A lone tyrosine stood out among the helical leucines and charged residues of the binding site on the target, a Bacillus 3-oxoacyl-ACP synthase. The binder was an antibody Fv. All structures and effects on binding below came from computation and are plausible estimates rather than measurements.

Target: MIQEQTKIPRPILTQDAKERIENKLLISYLGEEEVLLTYYKDGYLYKNYITVADINPLNKTITCTDVVFHNQRMFKFGDVVEVE

Starting design: VH: EVQLVESGGGLVQPGRSLRLSCAASGFTFSNHFMHWVRQVPGKGLEWVSGIFPDDYGTGYVKSVKGRFTISRDNAKNSLYLQMNSLRAEDTALYYCVKITLSLLGNDFDASWGQGTLVTVSS VL: DIQMTQSPSTLSASVGDRVTITCRASQSVKRKLAWYQQKPGKAPKFLIYKGSNLARGTPSRFSGSGDGTEFSLTISSLQPDDFATYYCLEFKLFDWTFGQGTKVEIK

This is the structural model for those sequences.
């Protein structure tokens, strides 16, 4: 499936999936490891290779550096669907 | 409710071997990287070894490389440390440690076991 | 290799005192610095992460500051429960480096 034009609802994550995401984000942050981030935005899922540069628990955000373009982006943790 | 229970410590002579175990419960063990940290009684802490959740990789402090091997059995929720060629300076209380970050809970979570004592002396 | 140096090694204080402990890193750890508290016969307890963020259950009298190579832990009004040894730690995936510890004891 290359592109879907139909919006999807926000995915609901199991507790196990949340734990996996948290652990992989922590590994990327502490170890400077590249990970594939899947996030939800405006009805669609997107994927980017990133490294986690900072974590802000109070704002529930992560700041990531894109592996390809080297720009920094901020993501709400609630929009993260998968990290691999 | 995270519980980490170390076992396998004891008194041994230099050059001998011991195997430490850590039984884990209260979380999905297979999702987490794990560590061994040791402490000479009355003194400071030293990170010893770490292992990824999968068989991704391991790390060791220089003084134990080649002598110690960290491993895990995800089916048994268990972490191990095989300690060969033990030396007097390996005498310490050995802790099993789990570090997590709960982004939704605004918290780091750090869990340490009670430790298992290893004494290496003649 | 990074080294973490705490000062003082031992600190004598009375209940109610303001206490400050410092931690120096031999090279920048950015804000990846944690503090642990340990009492005799017990495992270390997580107090502060990212230099200044209180861990769950840490009393508000504890505060942390610093960035890069110099960090401090402050207890604004020392309580009987605070007599313990405090450790700083570079917080990274492997090869953790602890400070040597600062023992806070009753004067």
């Amino acid at each position: 499936m290359i592109q879907e034009q139909t919006k999807i609802p926000r995915p609901i994550l199991t507790q196990d999936a949340k734990e996996r995401i948290e652990n992989k984000l922590l590994i990327s942050y502490l170890g400077e490891e590249e990970v594939l981030l899947t996030y939800y935005k405006d009805g669609y899922l997107y994927k980017n290779y990133i490294t986690v540069a900072d974590i802000n628990p109070l704002n529930k955000t992560i700041t990531c550096t894109d592996v390809v373009f080297h720009n920094q982006r901020m993501f709400k943790f609630g929009d993260v669907v998968e990290v691999e | 409710e995270v519980q980490l229970v170390e076992s396998g410590g004891g008194l041994v002579q230099p050059g001998r071997s011991l195997r430490l175990s850590c039984a884990a419960s209260g979380f999905t063990f297979s999702n987490h990287f794990m560590h061994w940290v040791r402490q000479v009684p009355g003194k400071g802490l030293e990170w010893v070894s770490g292992i990824f959740p999968d068989d991704y990789g391991t790390g060791y402090v220089k003084s134990v490389k080649g002598r110690f091997t960290i491993s895990r059995d995800n089916a048994k929720n268990s972490l191990y440390l095989q300690m060969n060629s033990l030396r007097a300076e390996d005498t310490a209380l050995y802790y099993c440690v789990k570090i997590t970050l709960s982004l939704l809970g605004n918290d780091f979570d750090a869990s340490w076991g009670q430790g298992t004592l290893v004494t290496v002396s003649s | 290799d990074i080294q973490m140096t705490q000062s003082p090694s031992t600190l004598s204080a009375s209940v109610g005192d303001r206490v400050t402990i410092t931690c120096r890193a031999s090279q920048s750890v950015k804000r990846k610095l944690a503090w642990y508290q340990q009492k005799p016969g017990k495992a270390p307890k997580f107090l502060i992460y990212k230099g200044s963020n209180l861990a769950r259950g840490t009393p508000s009298r504890f505060s942390g500051s610093g960035d890069g190579t110099e960090f401090s832990l402050t207890i604004s009004s020392l309580q009987p429960d605070d007599f313990a040894t405090y450790y700083c730690l570079e917080f990274k995936l492997f090869d953790w480096t602890f400070g040597q510890g600062t023992k806070v004891e009753i004067k």

Numbering runs sequentially along each chain. HC and LC mark the binder's heavy and light chains, and unprefixed residues belong to the target. Each variant was made from, and compared with, the best design so far, the incumbent.

The variant with valine in place of HC Leu103 and lysine in place of HC Leu104 was predicted to bind less avidly than the starting design. Both CDR-H3 leucines had rested on Phe77, and HC Leu104 also on Lys18. The variant could not be placed reliably, but lost nonpolar contact and repulsion from Lys18 were plausible causes.

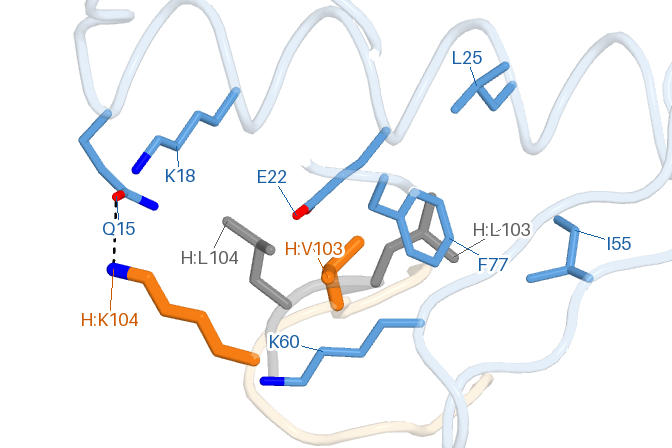
HC Leu103 to valine and HC Leu104 to lysine near Lys18 and Phe77, with old side chains gray, new ones orange and target residues blue. In every panel, a dashed line is a polar contact in that particular model; the text follows the consensus of the predictions, so the two can differ.

Arginine in place of HC Asp107, with glycine in place of LC Leu93, gave stronger predicted binding and became the incumbent. The arginine only grazed Pro57. The glycine traded the leucine's contacts with Ile27, Leu30 and Gly31 for a backbone-to-backbone hydrogen bond with Leu30, and LC Phe94 settled against Gly31. Removing the side chain may have let CDR-L3 approach the helix more closely.

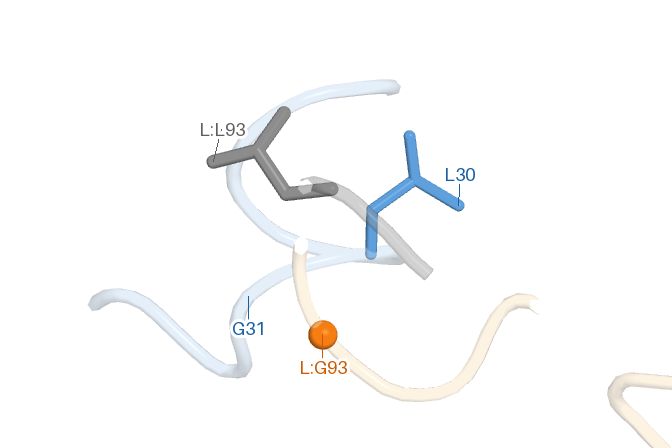
LC Leu93 to glycine beside Leu30 and Gly31, with the old binder laid onto the new pose.

Relative to the incumbent, tyrosine in place of HC Leu101 and phenylalanine in place of HC Leu103 weakened the predicted association. The tyrosine hydrogen-bonded to the Ile55 backbone, and the phenylalanine added Pro57, Lys60 and Ile62 to its neighbours. However, HC Leu104 lost its hold on Lys60 and Phe77. Two new rings may have crowded the loop.

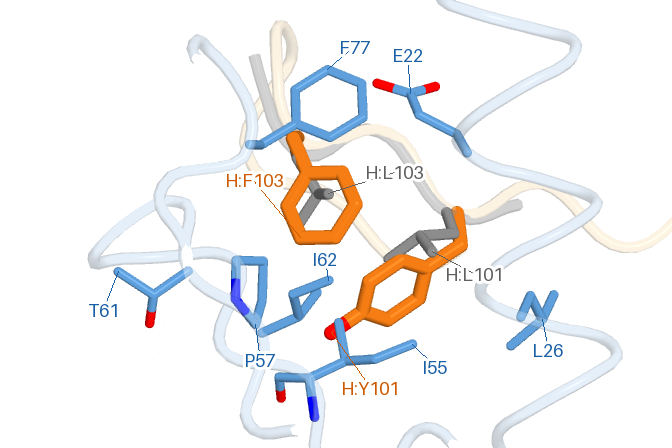
HC Leu101 to tyrosine and HC Leu103 to phenylalanine among Leu26, Ile55, Pro57 and Phe77.

Modeling suggested that, with lysine in place of HC Leu103 and histidine in place of LC Lys32, the binder lost much of its affinity. No dependable pose emerged. The substitutions put a charge where leucine had met Ile55 and Phe77, and removed a CDR-L1 lysine that had engaged Tyr29 and formed a salt bridge with Glu32. Either could have been costly.

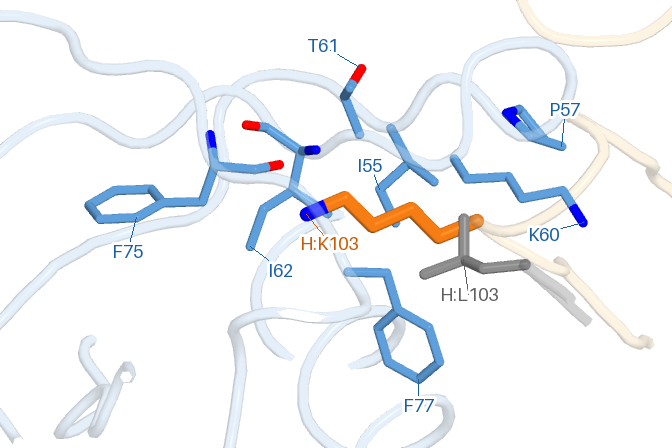
HC Leu103 to lysine near Ile55, Ile62 and Phe77, with the variant laid onto the earlier design's pose.

A variant with leucine in place of HC Phe33, asparagine in place of LC Arg31 and arginine in place of LC Lys92 was expected to bind less avidly. The asparagine gained a hydrogen bond to Tyr29, while the other two positions remained marginal to the interface. These contacts did not explain the decline.

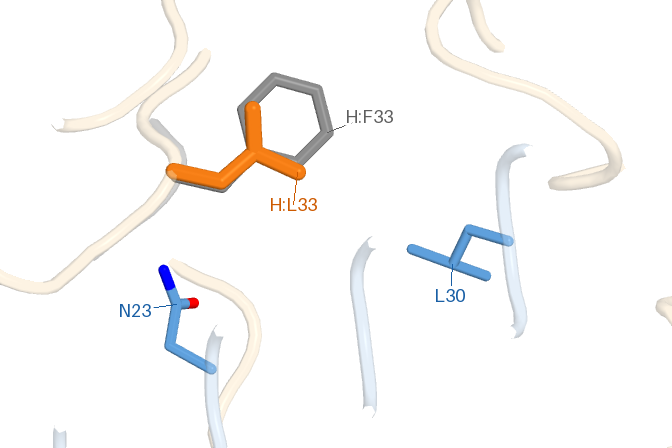
HC Phe33 to leucine near Asn23 and Leu30.

Histidine in place of HC Thr28, with valine in place of HC Arg107, was computed to be about equivalent to the incumbent. The histidine hydrogen-bonded to Asp16, which the threonine had only brushed, and the valine stayed at the fringe of Pro57. HC Leu104 lost its backbone bond to Lys60, perhaps offsetting the gain.

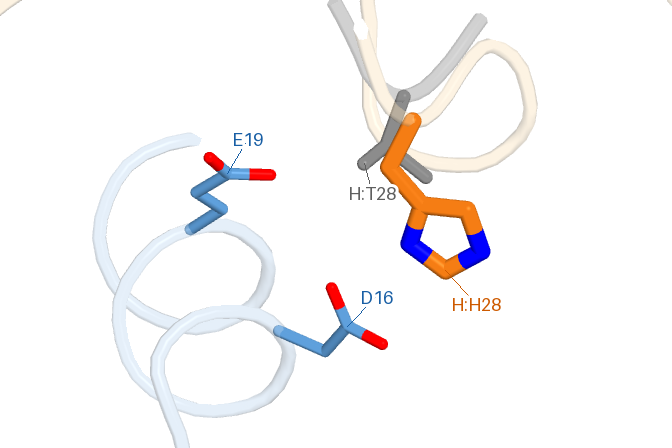
HC Thr28 to histidine near Asp16 and Glu19.

Tryptophan in place of HC Asn106 and valine in place of LC Lys30 greatly weakened the modeled association, leaving the pose uncertain. The asparagine had lain against Leu58 and bonded to its backbone, and the lysine had paired with Glu32. A bulky ring may have fitted poorly against that target loop, and valine could form no salt bridge.

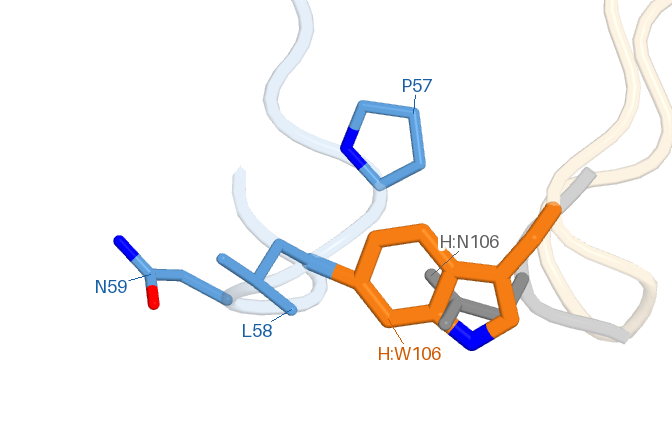
HC Asn106 to tryptophan beside Pro57, Leu58 and Asn59.

With valine in place of LC Tyr49 and leucine in place of LC Phe94, the binder was predicted to lose affinity. The framework tyrosine had covered Pro57, and the phenylalanine Gly31. Flat rings often suit such shallow surfaces, although no trustworthy pose was available to test that explanation.

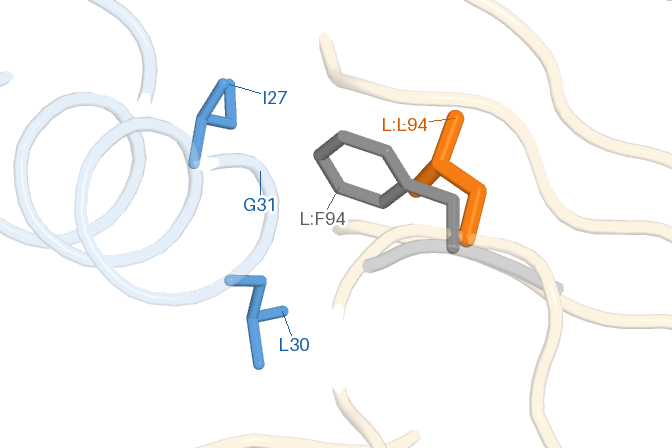
LC Phe94 to leucine near Ile27, Leu30 and Gly31.

A variant with leucine in place of HC Phe52, tyrosine in place of HC Pro53 and alanine in place of LC Gly93 was predicted to bind far less avidly. Its position on the target was unresolved. The CDR-H2 pair had touched Ile27 only lightly, so an altered loop shape, or a methyl group hindering the glycine's approach to Leu30, might have mattered more.

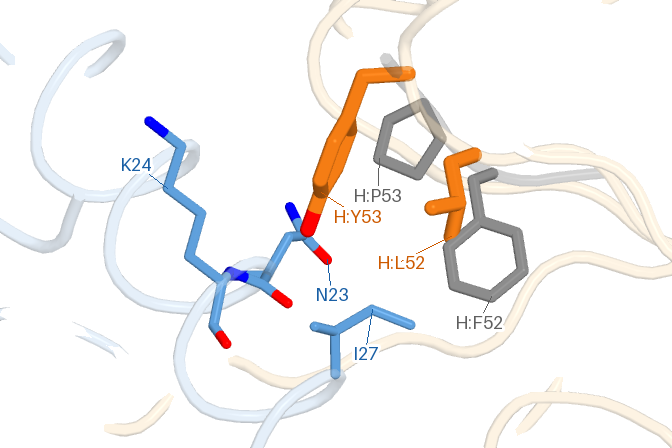
HC Phe52 to leucine and HC Pro53 to tyrosine near Asn23, Lys24 and Ile27.

Arginine in place of HC Gly57, with phenylalanine in place of HC Leu103, gave far stronger predicted binding and became the incumbent. The arginine gave CDR-H2 a salt bridge with Glu33. The phenylalanine spread across Ile55, Pro57, Ile62 and Phe77, its backbone bonding to Glu22 and Lys60, while HC Leu104 again lost contacts. Since the same phenylalanine had fared worse alongside HC Tyr101, its partner substitution evidently mattered.

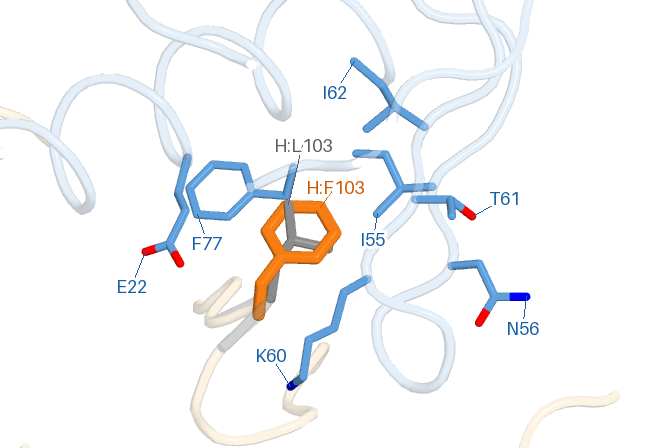
HC Leu103 to phenylalanine among Glu22, Ile55, Lys60, Ile62 and Phe77.

Relative to this incumbent, glutamate in place of HC Phe52 and lysine in place of HC Arg57 weakened the computed association. The glutamate gave up the ring's contact with Ile27 and brought a negative charge near Glu33, which the lysine scarcely reached. Repulsion had probably replaced attraction there.

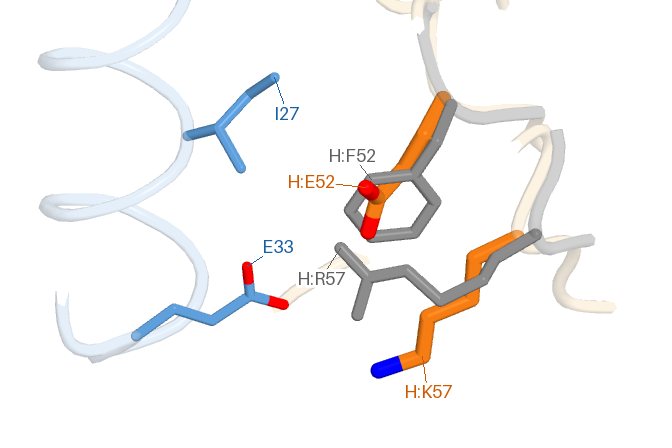
HC Phe52 to glutamate and HC Arg57 to lysine near Ile27 and Glu33.

Modeling suggested that, with tryptophan in place of HC Phe52 and phenylalanine in place of HC Leu104, the binder retained its affinity. The tryptophan sat more loosely on Ile27, while the new phenylalanine leaned on Lys18. A small loss and a small gain may have cancelled.

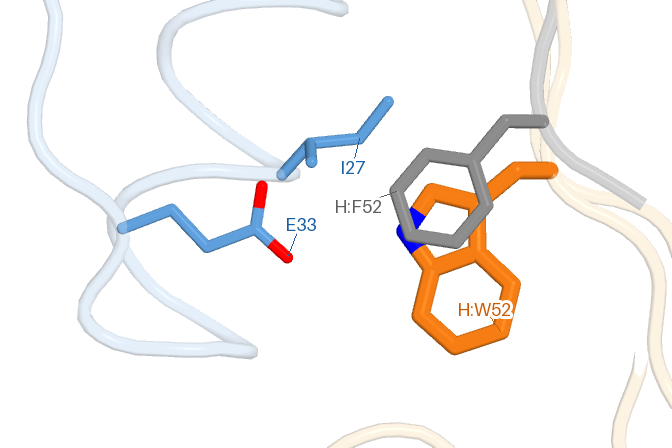
HC Phe52 to tryptophan near Ile27 and Glu33.

The variant with glutamate in place of HC Ile99, glycine in place of HC Asn106 and leucine in place of LC Phe91 was likely to bind about as well as the incumbent. Contacts with Leu26, Leu58 and Leu30 all loosened, and the asparagine's bond to Lys60 vanished. In possible compensation, HC Leu101 reached Pro57 and the HC Leu104 backbone bonded to Lys60.

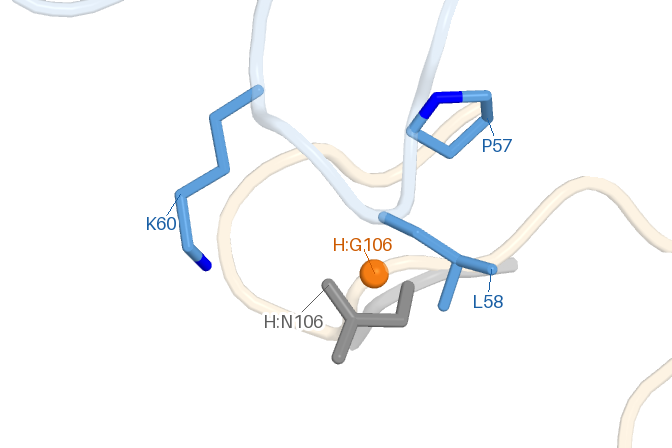
HC Asn106 to glycine near Pro57, Leu58 and Lys60.

Leucine in place of HC Phe33, valine in place of HC Leu101 and tyrosine in place of LC Phe91 together gave stronger predicted binding and were carried forward. HC Leu33 remained peripheral, and the tyrosine preserved the aromatic contact with Leu30. The valine kept Leu26 but released Glu22 and Ile55. It may have left more room for HC Phe103, though the contacts showed no clear gain.

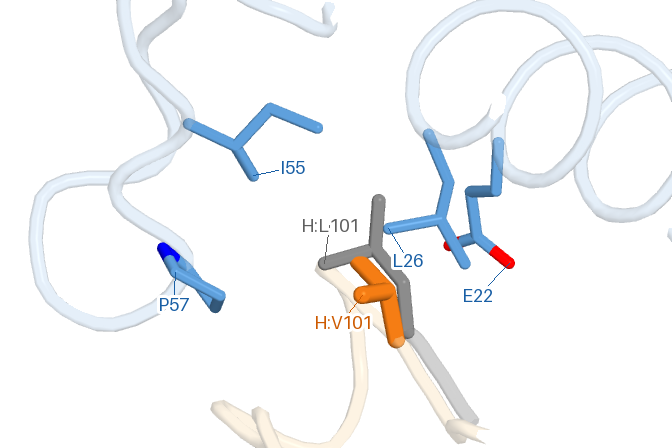
HC Leu101 to valine near Glu22, Leu26 and Ile55.

Glutamate in place of HC Pro53, proline in place of HC Phe103 and phenylalanine in place of HC Leu104 weakened the predicted association. The glutamate left Ile27 and hydrogen-bonded to Asn23, which HC His32 released. The proline lost Ile55, Thr61, Ile62 and, lacking an amide hydrogen, the backbone bond to Glu22. HC Phe104 took up that bond and met Lys18 and Phe77, apparently without making up the deficit.

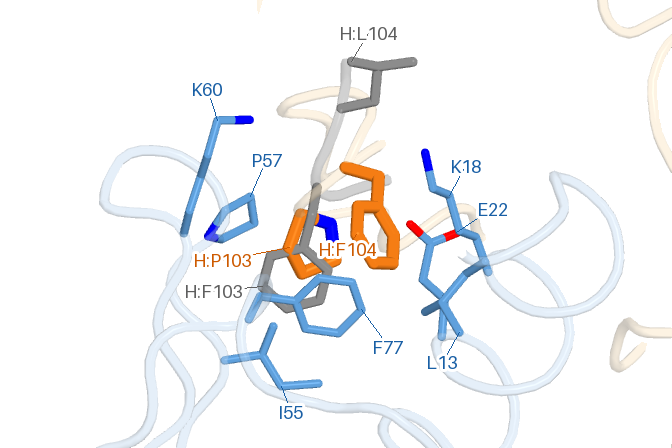
HC Phe103 to proline and HC Leu104 to phenylalanine near Lys18, Glu22, Ile55 and Phe77.

With aspartate in place of HC Leu104 and glycine in place of HC Asn106, the modeled binder gained affinity and became the incumbent. Where the leucine had made only glancing contacts, the aspartate formed a salt bridge with Lys18 and a backbone bond to Lys60. The glycine surrendered the asparagine's bond to Lys60. Charge pairing was the likelier source of the gain, though neither substitution was tried alone.

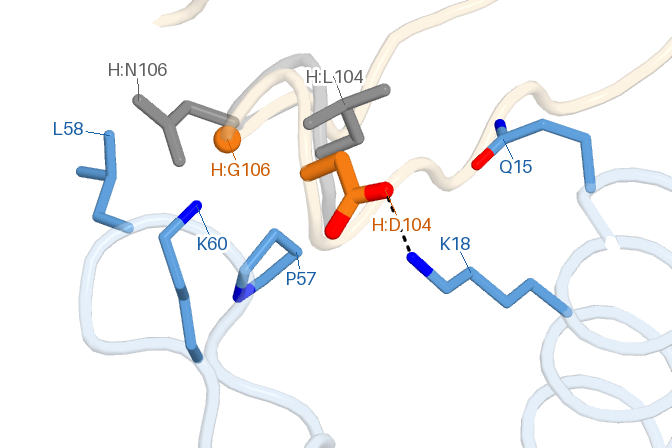
HC Leu104 to aspartate and HC Asn106 to glycine near Lys18, Leu58 and Lys60.

The variant with leucine in place of HC Phe103 and tryptophan in place of HC Phe108 was expected to bind about as well as the incumbent. The leucine lost Pro57, Ile62 and the backbone bond to Lys60 but kept Ile55 and Phe77, while HC Asp104 gained a backbone bond to Glu22. The tryptophan covered Leu26, Tyr29 and Pro57 as before. Both positions seemed to tolerate another large hydrophobic residue.

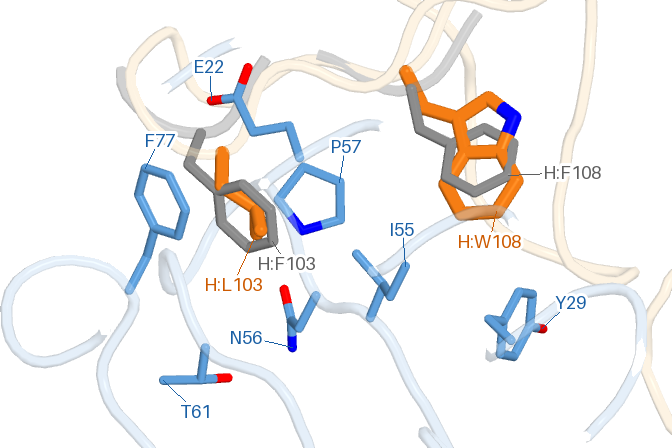
HC Phe103 to leucine and HC Phe108 to tryptophan near Tyr29, Ile55, Pro57 and Phe77.

Phenylalanine in place of HC Asn31, aspartate in place of HC Val101 and proline in place of LC Tyr91 gave far weaker predicted binding and no credible pose. The original residues had lain against Arg20, Leu26 and Leu30, respectively. A charge beside Leu26 and a proline within CDR-L3 were both plausible liabilities.

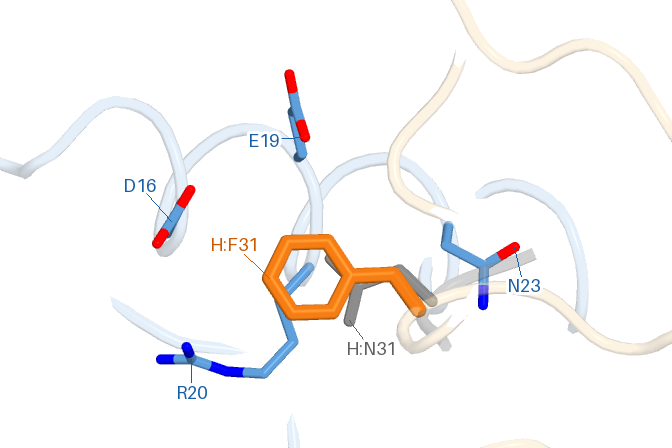
HC Asn31 to phenylalanine near Asp16, Glu19, Arg20 and Asn23.

The best design was therefore the variant that introduced HC Asp104 and HC Gly106, predicted to bind far more strongly than the start. It also carried HC Leu33, Arg57, Val101, Phe103 and Arg107, together with LC Tyr91 and Gly93.

Final design: VH: EVQLVESGGGLVQPGRSLRLSCAASGFTFSNHLMHWVRQVPGKGLEWVSGIFPDDYRTGYVKSVKGRFTISRDNAKNSLYLQMNSLRAEDTALYYCVKITVSFDGGRFDASWGQGTLVTVSS VL: DIQMTQSPSTLSASVGDRVTITCRASQSVKRKLAWYQQKPGKAPKFLIYKGSNLARGTPSRFSGSGDGTEFSLTISSLQPDDFATYYCLEYKGFDWTFGQGTKVEIK

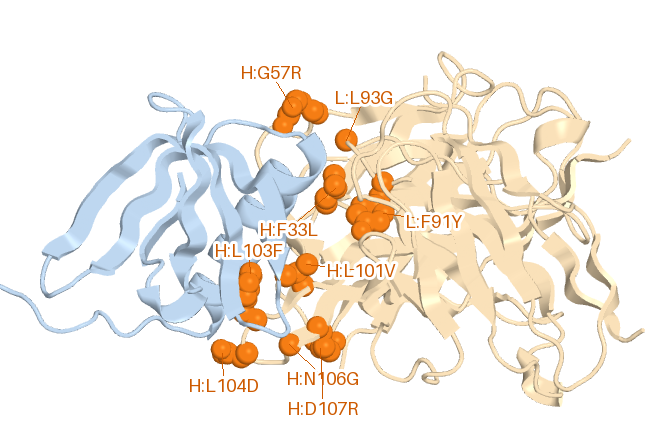
The final complex, with the target pale blue, the binder pale orange and side chains that differ from the start as orange spheres.

Overall, the predictions favored a hydrophobic centre ringed by complementary charges, although grouped substitutions left individual credit uncertain. The patch around Ile55 and Phe77 suited phenylalanine or leucine at HC 103, whose backbone bonded to Glu22. Leu26 suited a compact nonpolar residue at HC 101, and Tyr29 and Pro57 an aromatic at HC 108. Around Leu30 and Gly31, the models favored rings at LC 91 and 94 and glycine at LC 93.

At the rim, they favored arginine at HC 57 for Glu33, aspartate at HC 104 for Lys18, and the retained LC lysines 30 and 32 for Glu32 and 50 for Asp54. HC Thr28 and HC His32 supplied hydrogen bonds to Glu19. The predictions argued against charge at HC 101 or 103, like charges facing Glu33 or Lys18, great bulk at HC 101 or 106, and proline at HC 103 or LC 91.